An aspartate juts from a helix of the target, the HPt domain-containing protein from Mucispirillum, and the starting nanobody folded its CDR2 loop around it. The binding changes described here, like the structures behind them, were computed by a model and not measured.

Target sequence: MKVDMETLAKSTGISNIEQLKGFVNDFFTICSKDLARIPQVIEKGDNEALIRHSHNIYGAAYRLRLEDIKQAAACLVRAANNMETEKYDKLYDELAEVFTTSSLDYKETA

Starting nanobody: QVQLVESGGGLVQAEGSLRLSCLVSGDVVFIYPMGWYRQAPGKQREFVARIYFSGRTEYADSVRGRFTISKDNSKKTLYLQMGSLQPEDTAVYYCRLDLRRAYWGQGTQVTVSS

The predicted pose of the binder on its target:
Amino acid sequence: MKVDMETLAKSTGISNIEQLKGFVNDFFTICSKDLARIPQVIEKGDNEALIRHSHNIYGAAYRLRLEDIKQAAACLVRAANNMETEKYDKLYDELAEVFTTSSLDYKETA
Amino acid sequence: QVQLVESGGGLVQAEGSLRLSCLVSGDVVFIYPMGWYRQAPGKQREFVARIYFSGRTEYADSVRGRFTISKDNSKKTLYLQMGSLQPEDTAVYYCRLDLRRAYWGQGTQVTVSS
Repeated sequence: MKVDMETLAKSTGISNIEQLKGFVNDFFTICSKDLARIPQVIEKGDNEALIRHSHNIYGAAYRLRLEDIKQAAACLVRAANNMETEKYDKLYDELAEVFTTSSLDYKETA
Repeated sequence: QVQLVESGGGLVQAEGSLRLSCLVSGDVVFIYPMGWYRQAPGKQREFVARIYFSGRTEYADSVRGRFTISKDNSKKTLYLQMGSLQPEDTAVYYCRLDLRRAYWGQGTQVTVSS
């Protein structure tokens, strides 16, 4: 997703652009750790950890109005809550792709 | 910047094996999705194999069962293990990182003699 600071400032209501950059930078730093653990927890069958890590990304994206990341994380959270294990790999791939491309887009515009 | 460097190409006899490597440099935490493409003389570049963030893989029908794509995140390296090579596998093989835009390596020549 496109991570444009002026657009994000309007949607979040955060007028201090430098503060907003700090929050977005922290989001990508912190949530990248959650994202990196998900393949391991899927392999182990640790569904509680899957819910925890995907929900952390969802909640942080929600608060920053990072809508495409939020929606992709929500899909994985929903699948995990419903024990739809056959969907985990594809939904993780979709979340990881939107997360990674958004991180690159943010770094190029920041 | 993201840079991709292929290695491991060469001349091999039919039914032989080769392992291609693609070293990825740059500040990329997850180097996915990535894949291999190939271009034979006089032909368009074609898809060979892809690996996703989850480790899920896809293969072109022509290589399924003979080639294996894999990754090593700690070494930032993508691999293509090629077995049961045939003369029609002769091509320049390209590593590709498929994110917001495509990033391509320089290519490595694979030549399979009969």

Numbering runs sequentially along each chain, without an antibody scheme. That aspartate was target D93, contacted by binder Y52, F53, S54 and R56. In CDR1, F30 rested on target L35 and A36. In CDR3, L99 lay against target T100 and T101, while R100 paired with target D105 and E108. Each round altered the working design, the best nanobody so far.

## Round 1: D27N

D27N, in CDR1, lowered predicted affinity. The aspartate had only grazed target K107, and the amide removed a negative charge near that lysine. The variant could not be placed reliably, so the cause remained uncertain.

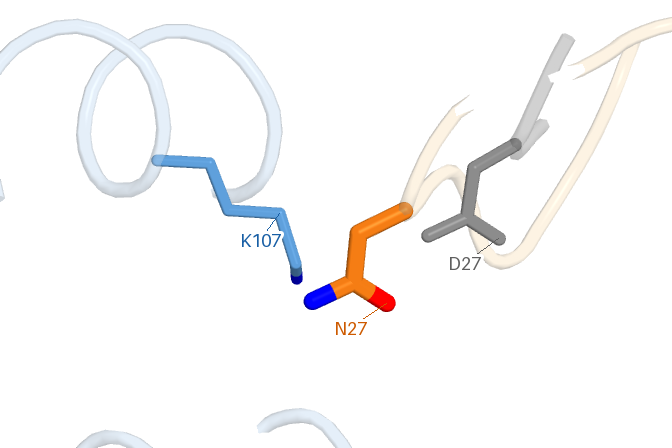
D27N near target K107, with the old side chain gray, the new one orange and target residues blue. Dashes in these pictures mark polar contacts in a single prediction; the text follows the consensus of the predictions, so the two can differ.

## Round 2: F30L and S54K

With F30L and S54K, predicted binding was much weaker. F30 had covered target L35 and A36, while S54 had touched target D89 and hydrogen-bonded to D93. Either the smaller leucine or the long lysine could have fitted poorly, but no trustworthy pose emerged.

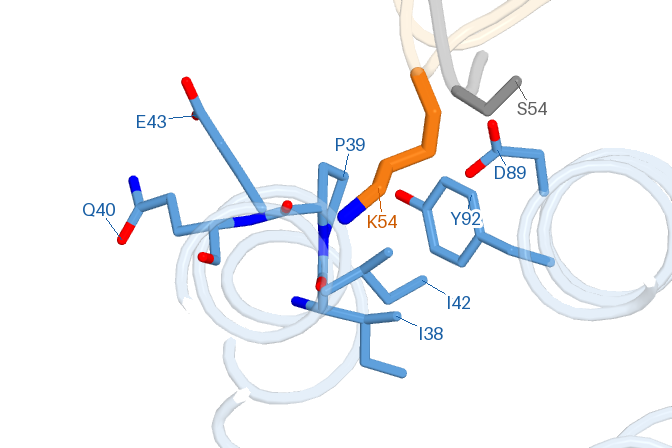
S54K overlaid on the earlier pose, near target P39, E43, D89 and Y92.

## Round 3: P33K and A102D

Predicted affinity rose sharply with P33K in CDR1 and A102D in CDR3. Neither original residue had held a steady contact. K33 formed a salt bridge with target E97, whereas D102 sat near the like charge of target E108. Binder Y32 also reached target T100, L99 reached target E97, and Y103 hydrogen-bonded to target E108.

The salt bridge was the likeliest benefit, though neither substitution was tested alone. Both entered the working design.

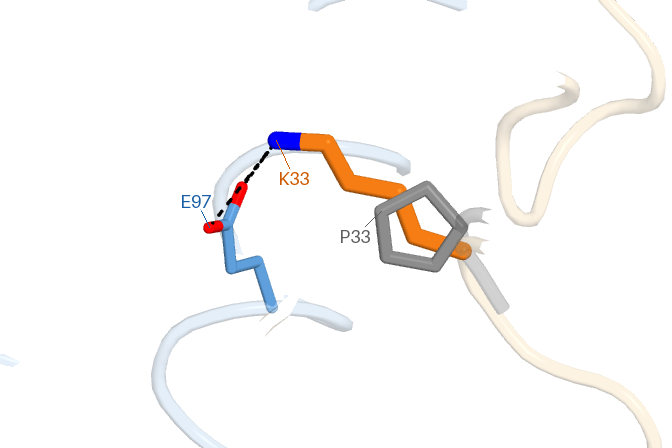
P33K beside target E97.

## Round 4: Y52R

Y52R, in CDR2, made predicted binding far weaker. Arginine lay against target D93 as tyrosine had, but formed no salt bridge, and binder R56 lost its own bridge to that residue. The ring may have organized the loop, so an extra positive charge was a poor exchange.

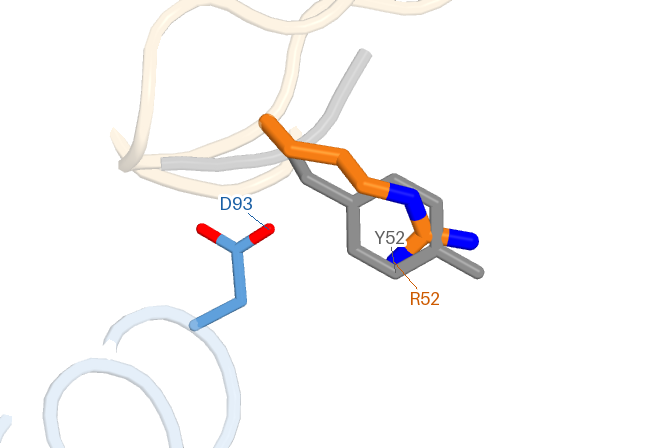
Y52R beside target D93.

## Round 5: Y32P

Predicted binding was stronger with Y32P, in CDR1. Proline gave up the tyrosine's contact with target T100, but binder D27 settled against target K107, R100 against target T101, and R101 against target L104. Proline restricts the backbone and may have favored a loop shape that seated the nanobody better. The working design kept Y32P.

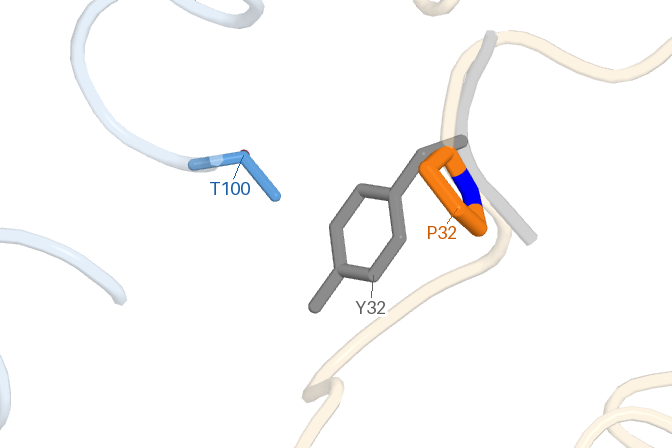
Y32P near target T100.

## Round 6: F53I

F53I, in CDR2, caused a steep fall in predicted affinity. Phenylalanine had spanned target Y92, A96, E97 and T100, with its backbone hydrogen-bonded to D93. Isoleucine retained only the Y92 contact, suggesting that a short, branched side chain could not cover this patch.

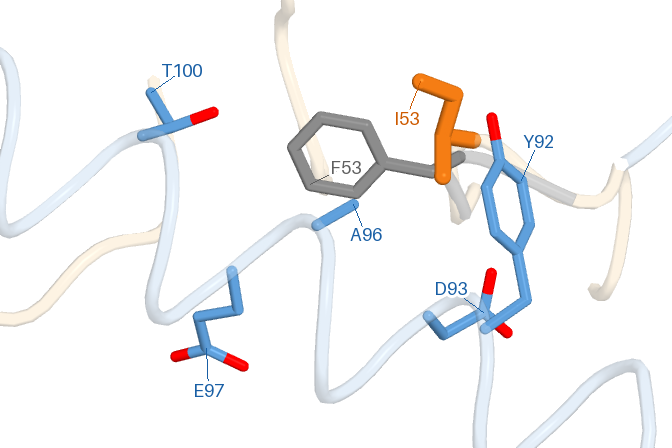
F53I with target Y92, D93, A96, E97 and T100.

## Round 7: F53Y

Predicted affinity dropped sharply with F53Y. Tyrosine preserved the ring's contacts and added a hydrogen bond to target T100, but binder L99 lost its contact with that threonine. The hydroxyl may have crowded the spot or been costly to strip of water. An added hydrogen bond need not improve an interface.

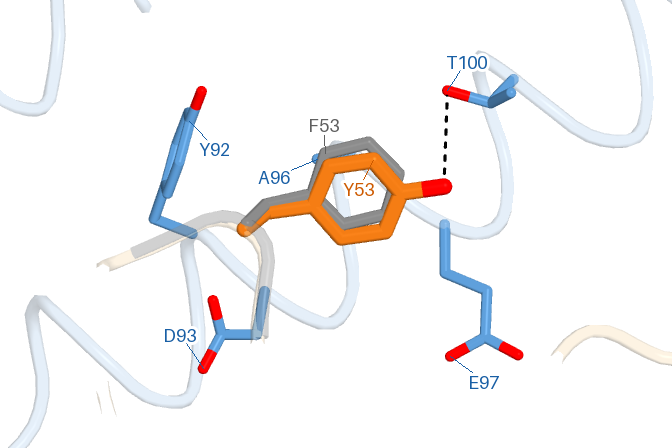
F53Y with target Y92, D93, A96, E97 and T100.

## Round 8: Y52N

Y52N left predicted binding much weaker. Asparagine hydrogen-bonded to target D93 where tyrosine had rested against it, but binder R56 lost both its D93 salt bridge and its contact with target D89. As with Y52R, removing the ring seemed to unsettle this neighbor.

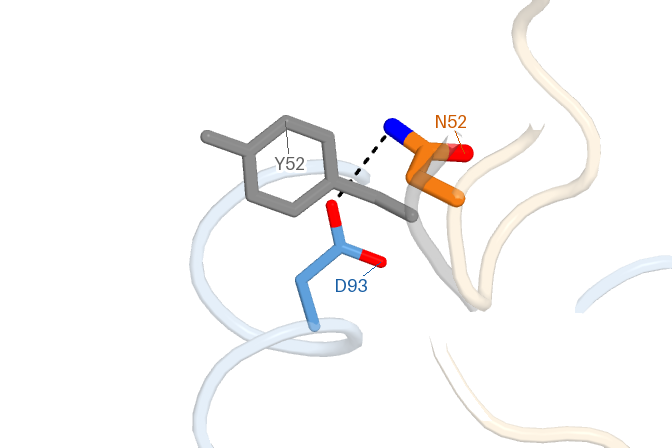
Y52N beside target D93.

## Round 9: D27E and D98E

Together, D27E in CDR1 and D98E in CDR3 reduced predicted affinity. Binder E27 still met target K107, and binder E98 still only brushed target E97. However, L99 slipped off target E97 and T100, and R101 left target L104. The longer acids may have shifted CDR3, though either could have been responsible.

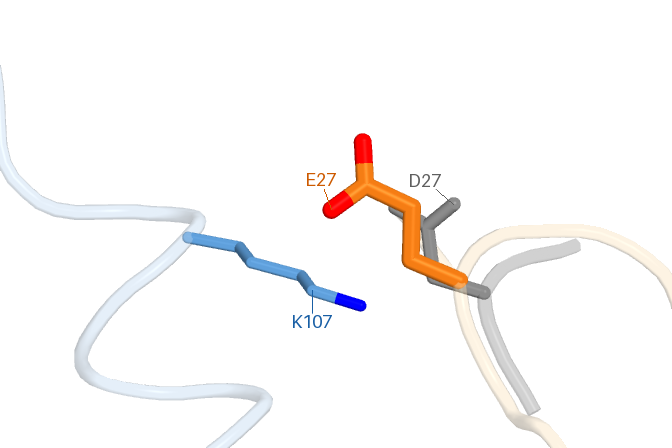
D27E beside target K107.

## Round 10: S54G and Y103H

Predicted binding was far weaker after S54G and Y103H. Glycine kept the backbone hydrogen bond to target D93 but lost serine's side-chain bond and its contact with target D89. In CDR3, histidine did not replace the bond from Y103 to target E108. Both losses plausibly contributed.

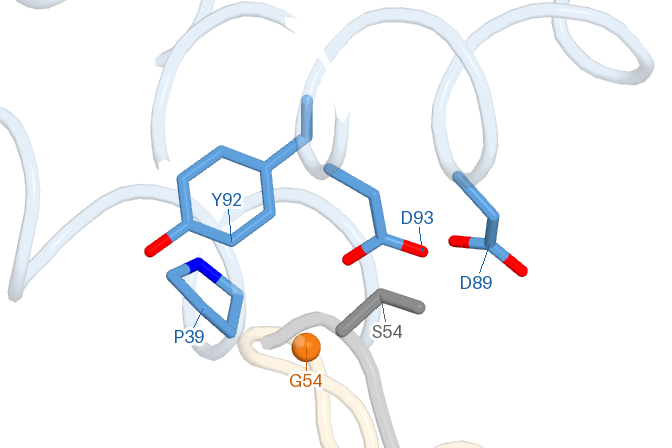
S54G with target P39, D89, Y92 and D93.

## Round 11: F30V and S54L

F30V with S54L lowered predicted affinity greatly. Valine held target A36 but no longer reached L35. Leucine touched target P39, D89 and Y92 while giving up serine's hydrogen bonds to D93, and binder F53 and L99 both left target T100. The new nonpolar contacts apparently could not offset these combined losses.

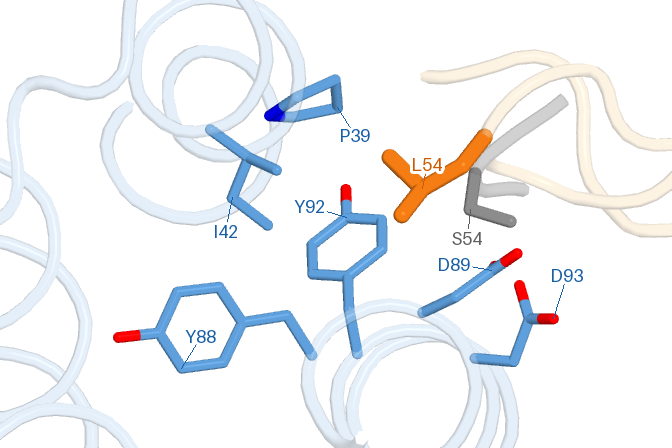
S54L among target P39, I42, Y88, D89, Y92 and D93.

## Round 12: I31L

Predicted affinity fell with I31L, in CDR1. Neither side chain contacted the target steadily, yet the bridge from binder K33 to target E97 disappeared, as did the backbone bond from F53 to target D93. Isoleucine's branching may have helped position its neighbors.

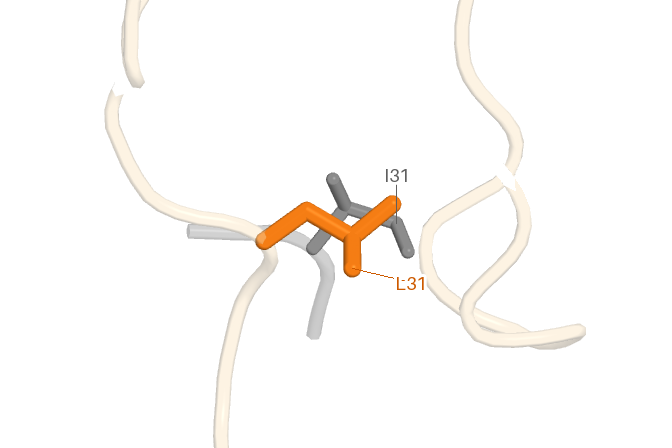
I31L, with no target residue close enough to be drawn.

## Round 13: S54G

On its own, S54G weakened predicted binding. Again the backbone bond to target D93 survived, while the hydroxyl's bond and the target D89 contact vanished. This supported a role for serine's side chain, and the larger drop in round 10 suggested that Y103H had carried an additional cost.

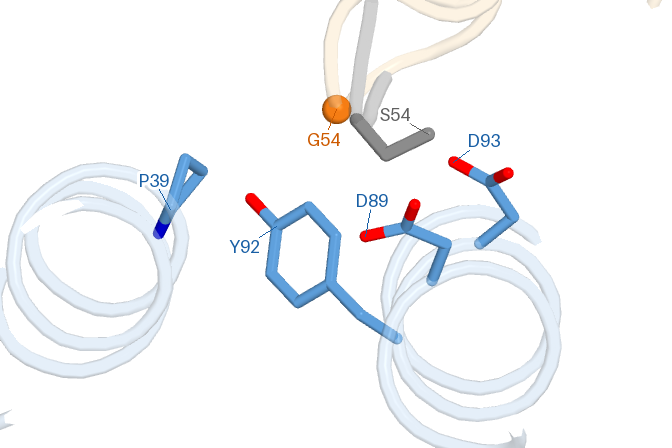
S54G near target P39, D89, Y92 and D93.

## Round 14: L99S and R101L

The CDR3 pair L99S and R101L gave weaker predicted binding. Binder L99 had lain across target E97, T100 and T101, a surface serine scarcely reached. Binder L101 touched target T101 and L104 but could not reproduce arginine's salt bridges to target D105 and E108. Lost coverage, lost charge pairing or both could explain the result.

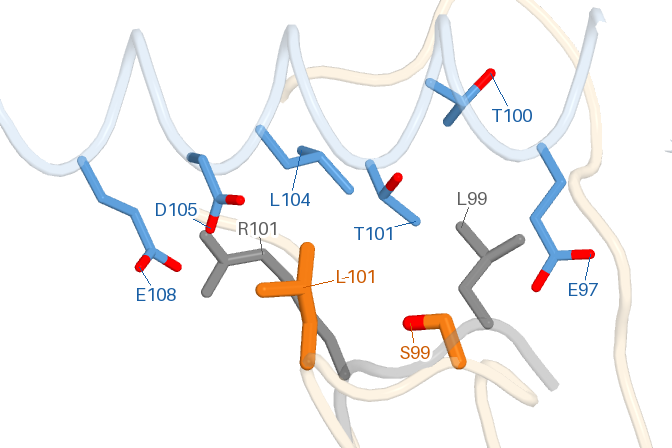
R101L and L99S with target E97, T100, T101, L104, D105 and E108.

## Round 15: S54R and R101Y

Predicted affinity fell steeply with S54R and R101Y. R54 reached target P39, I42 and Y92 and formed salt bridges with E43 and D89, but abandoned the hydrogen bonds to D93. Binder Y101 stayed against target L104 and D105, trading arginine's salt bridges for a hydrogen bond to D105. The new pairings seemed worth less than those surrendered.

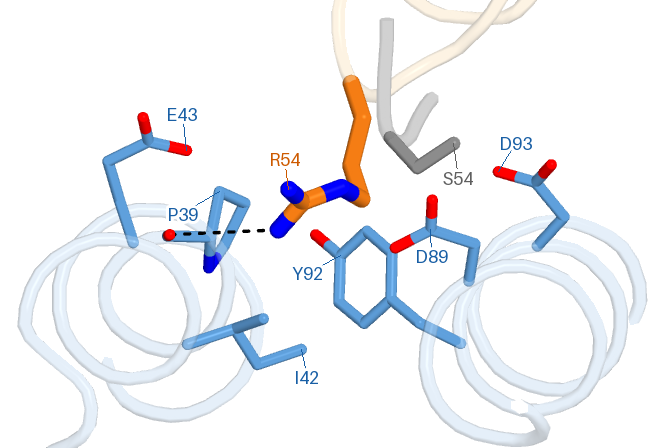
S54R among target P39, I42, E43, D89, Y92 and D93.

## Round 16: L97I and R100Y

L97I and R100Y, both in CDR3, brought predicted affinity down. Isoleucine lost leucine's marginal contact with target L104. Tyrosine still rested on target T101 but lacked arginine's salt bridge to target D105, probably the greater loss, although the substitutions were not separated.

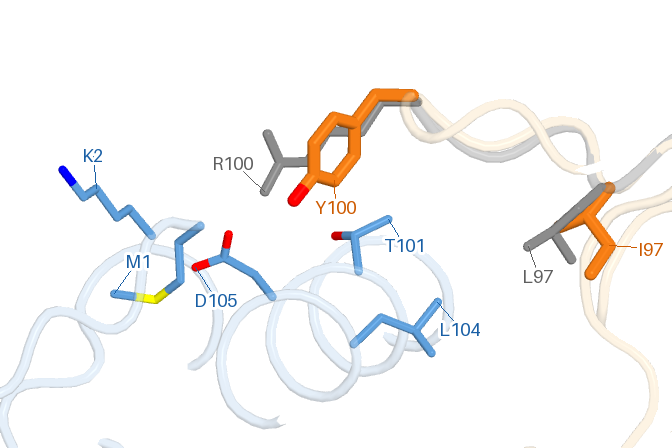
R100Y and L97I near target M1, K2, T101, L104 and D105.

## Round 17: L99E

With L99E, in CDR3, predicted binding was far weaker. Leucine's contacts with target E97, T100 and T101 gave way to no steady contact at all. As serine had hinted, this spot seemed to need nonpolar bulk, and glutamate also risked repulsion from target E97.

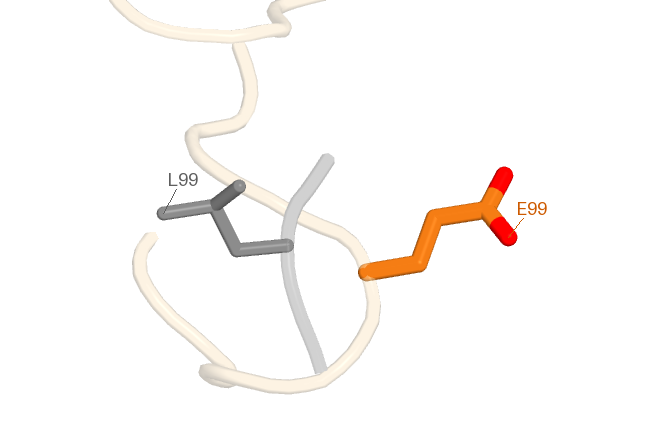
L99E, with the old binder overlaid on the new pose and no target residue close enough to be drawn.

## The resulting design

The best design was the one from round 5, carrying P33K, A102D and Y32P. Its predicted binding was much stronger than that of the starting nanobody, and its interface was modelled with confidence.

Final nanobody: QVQLVESGGGLVQAEGSLRLSCLVSGDVVFIPKMGWYRQAPGKQREFVARIYFSGRTEYADSVRGRFTISKDNSKKTLYLQMGSLQPEDTAVYYCRLDLRRDYWGQGTQVTVSS

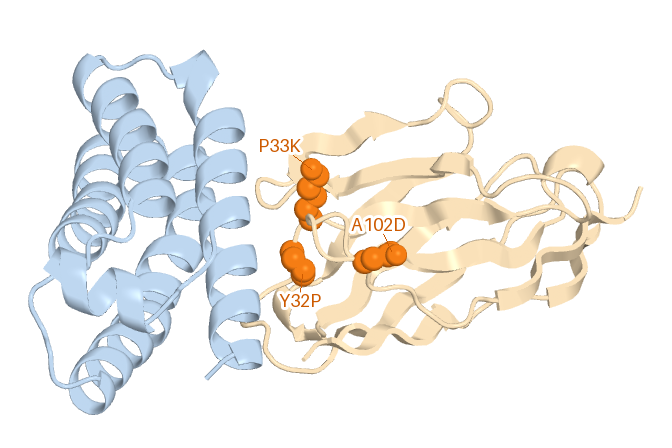
The final complex, with the target pale blue, the binder pale orange and side chains that differ from the start as orange spheres.

## What this target wants

The predictions favored keeping CDR2 intact around target D93: an aromatic Y52, a small hydrogen-bonding S54, and R56 for the salt bridge. The neighboring patch of target Y92, A96, E97 and T100 suited phenylalanine at binder position 53, with nonpolar L99 alongside.

They also favored positive side chains facing the target's acids, with binder K33 at target E97, R100 at target D105, and R101 at target D105 and E108, where Y103 added a hydrogen bond. Evidence for these, and for binder F30 on target L35 and A36, came from paired substitutions. In CDR1, D27, I31 and P32 were preferred, the last two without steady contacts of their own.

The changes to avoid, by these predictions, were removing the ring at binder position 52, shrinking or hydroxylating F53, placing an acid at 99, and chasing new contacts from 54 at the expense of its hydrogen bonds to target D93.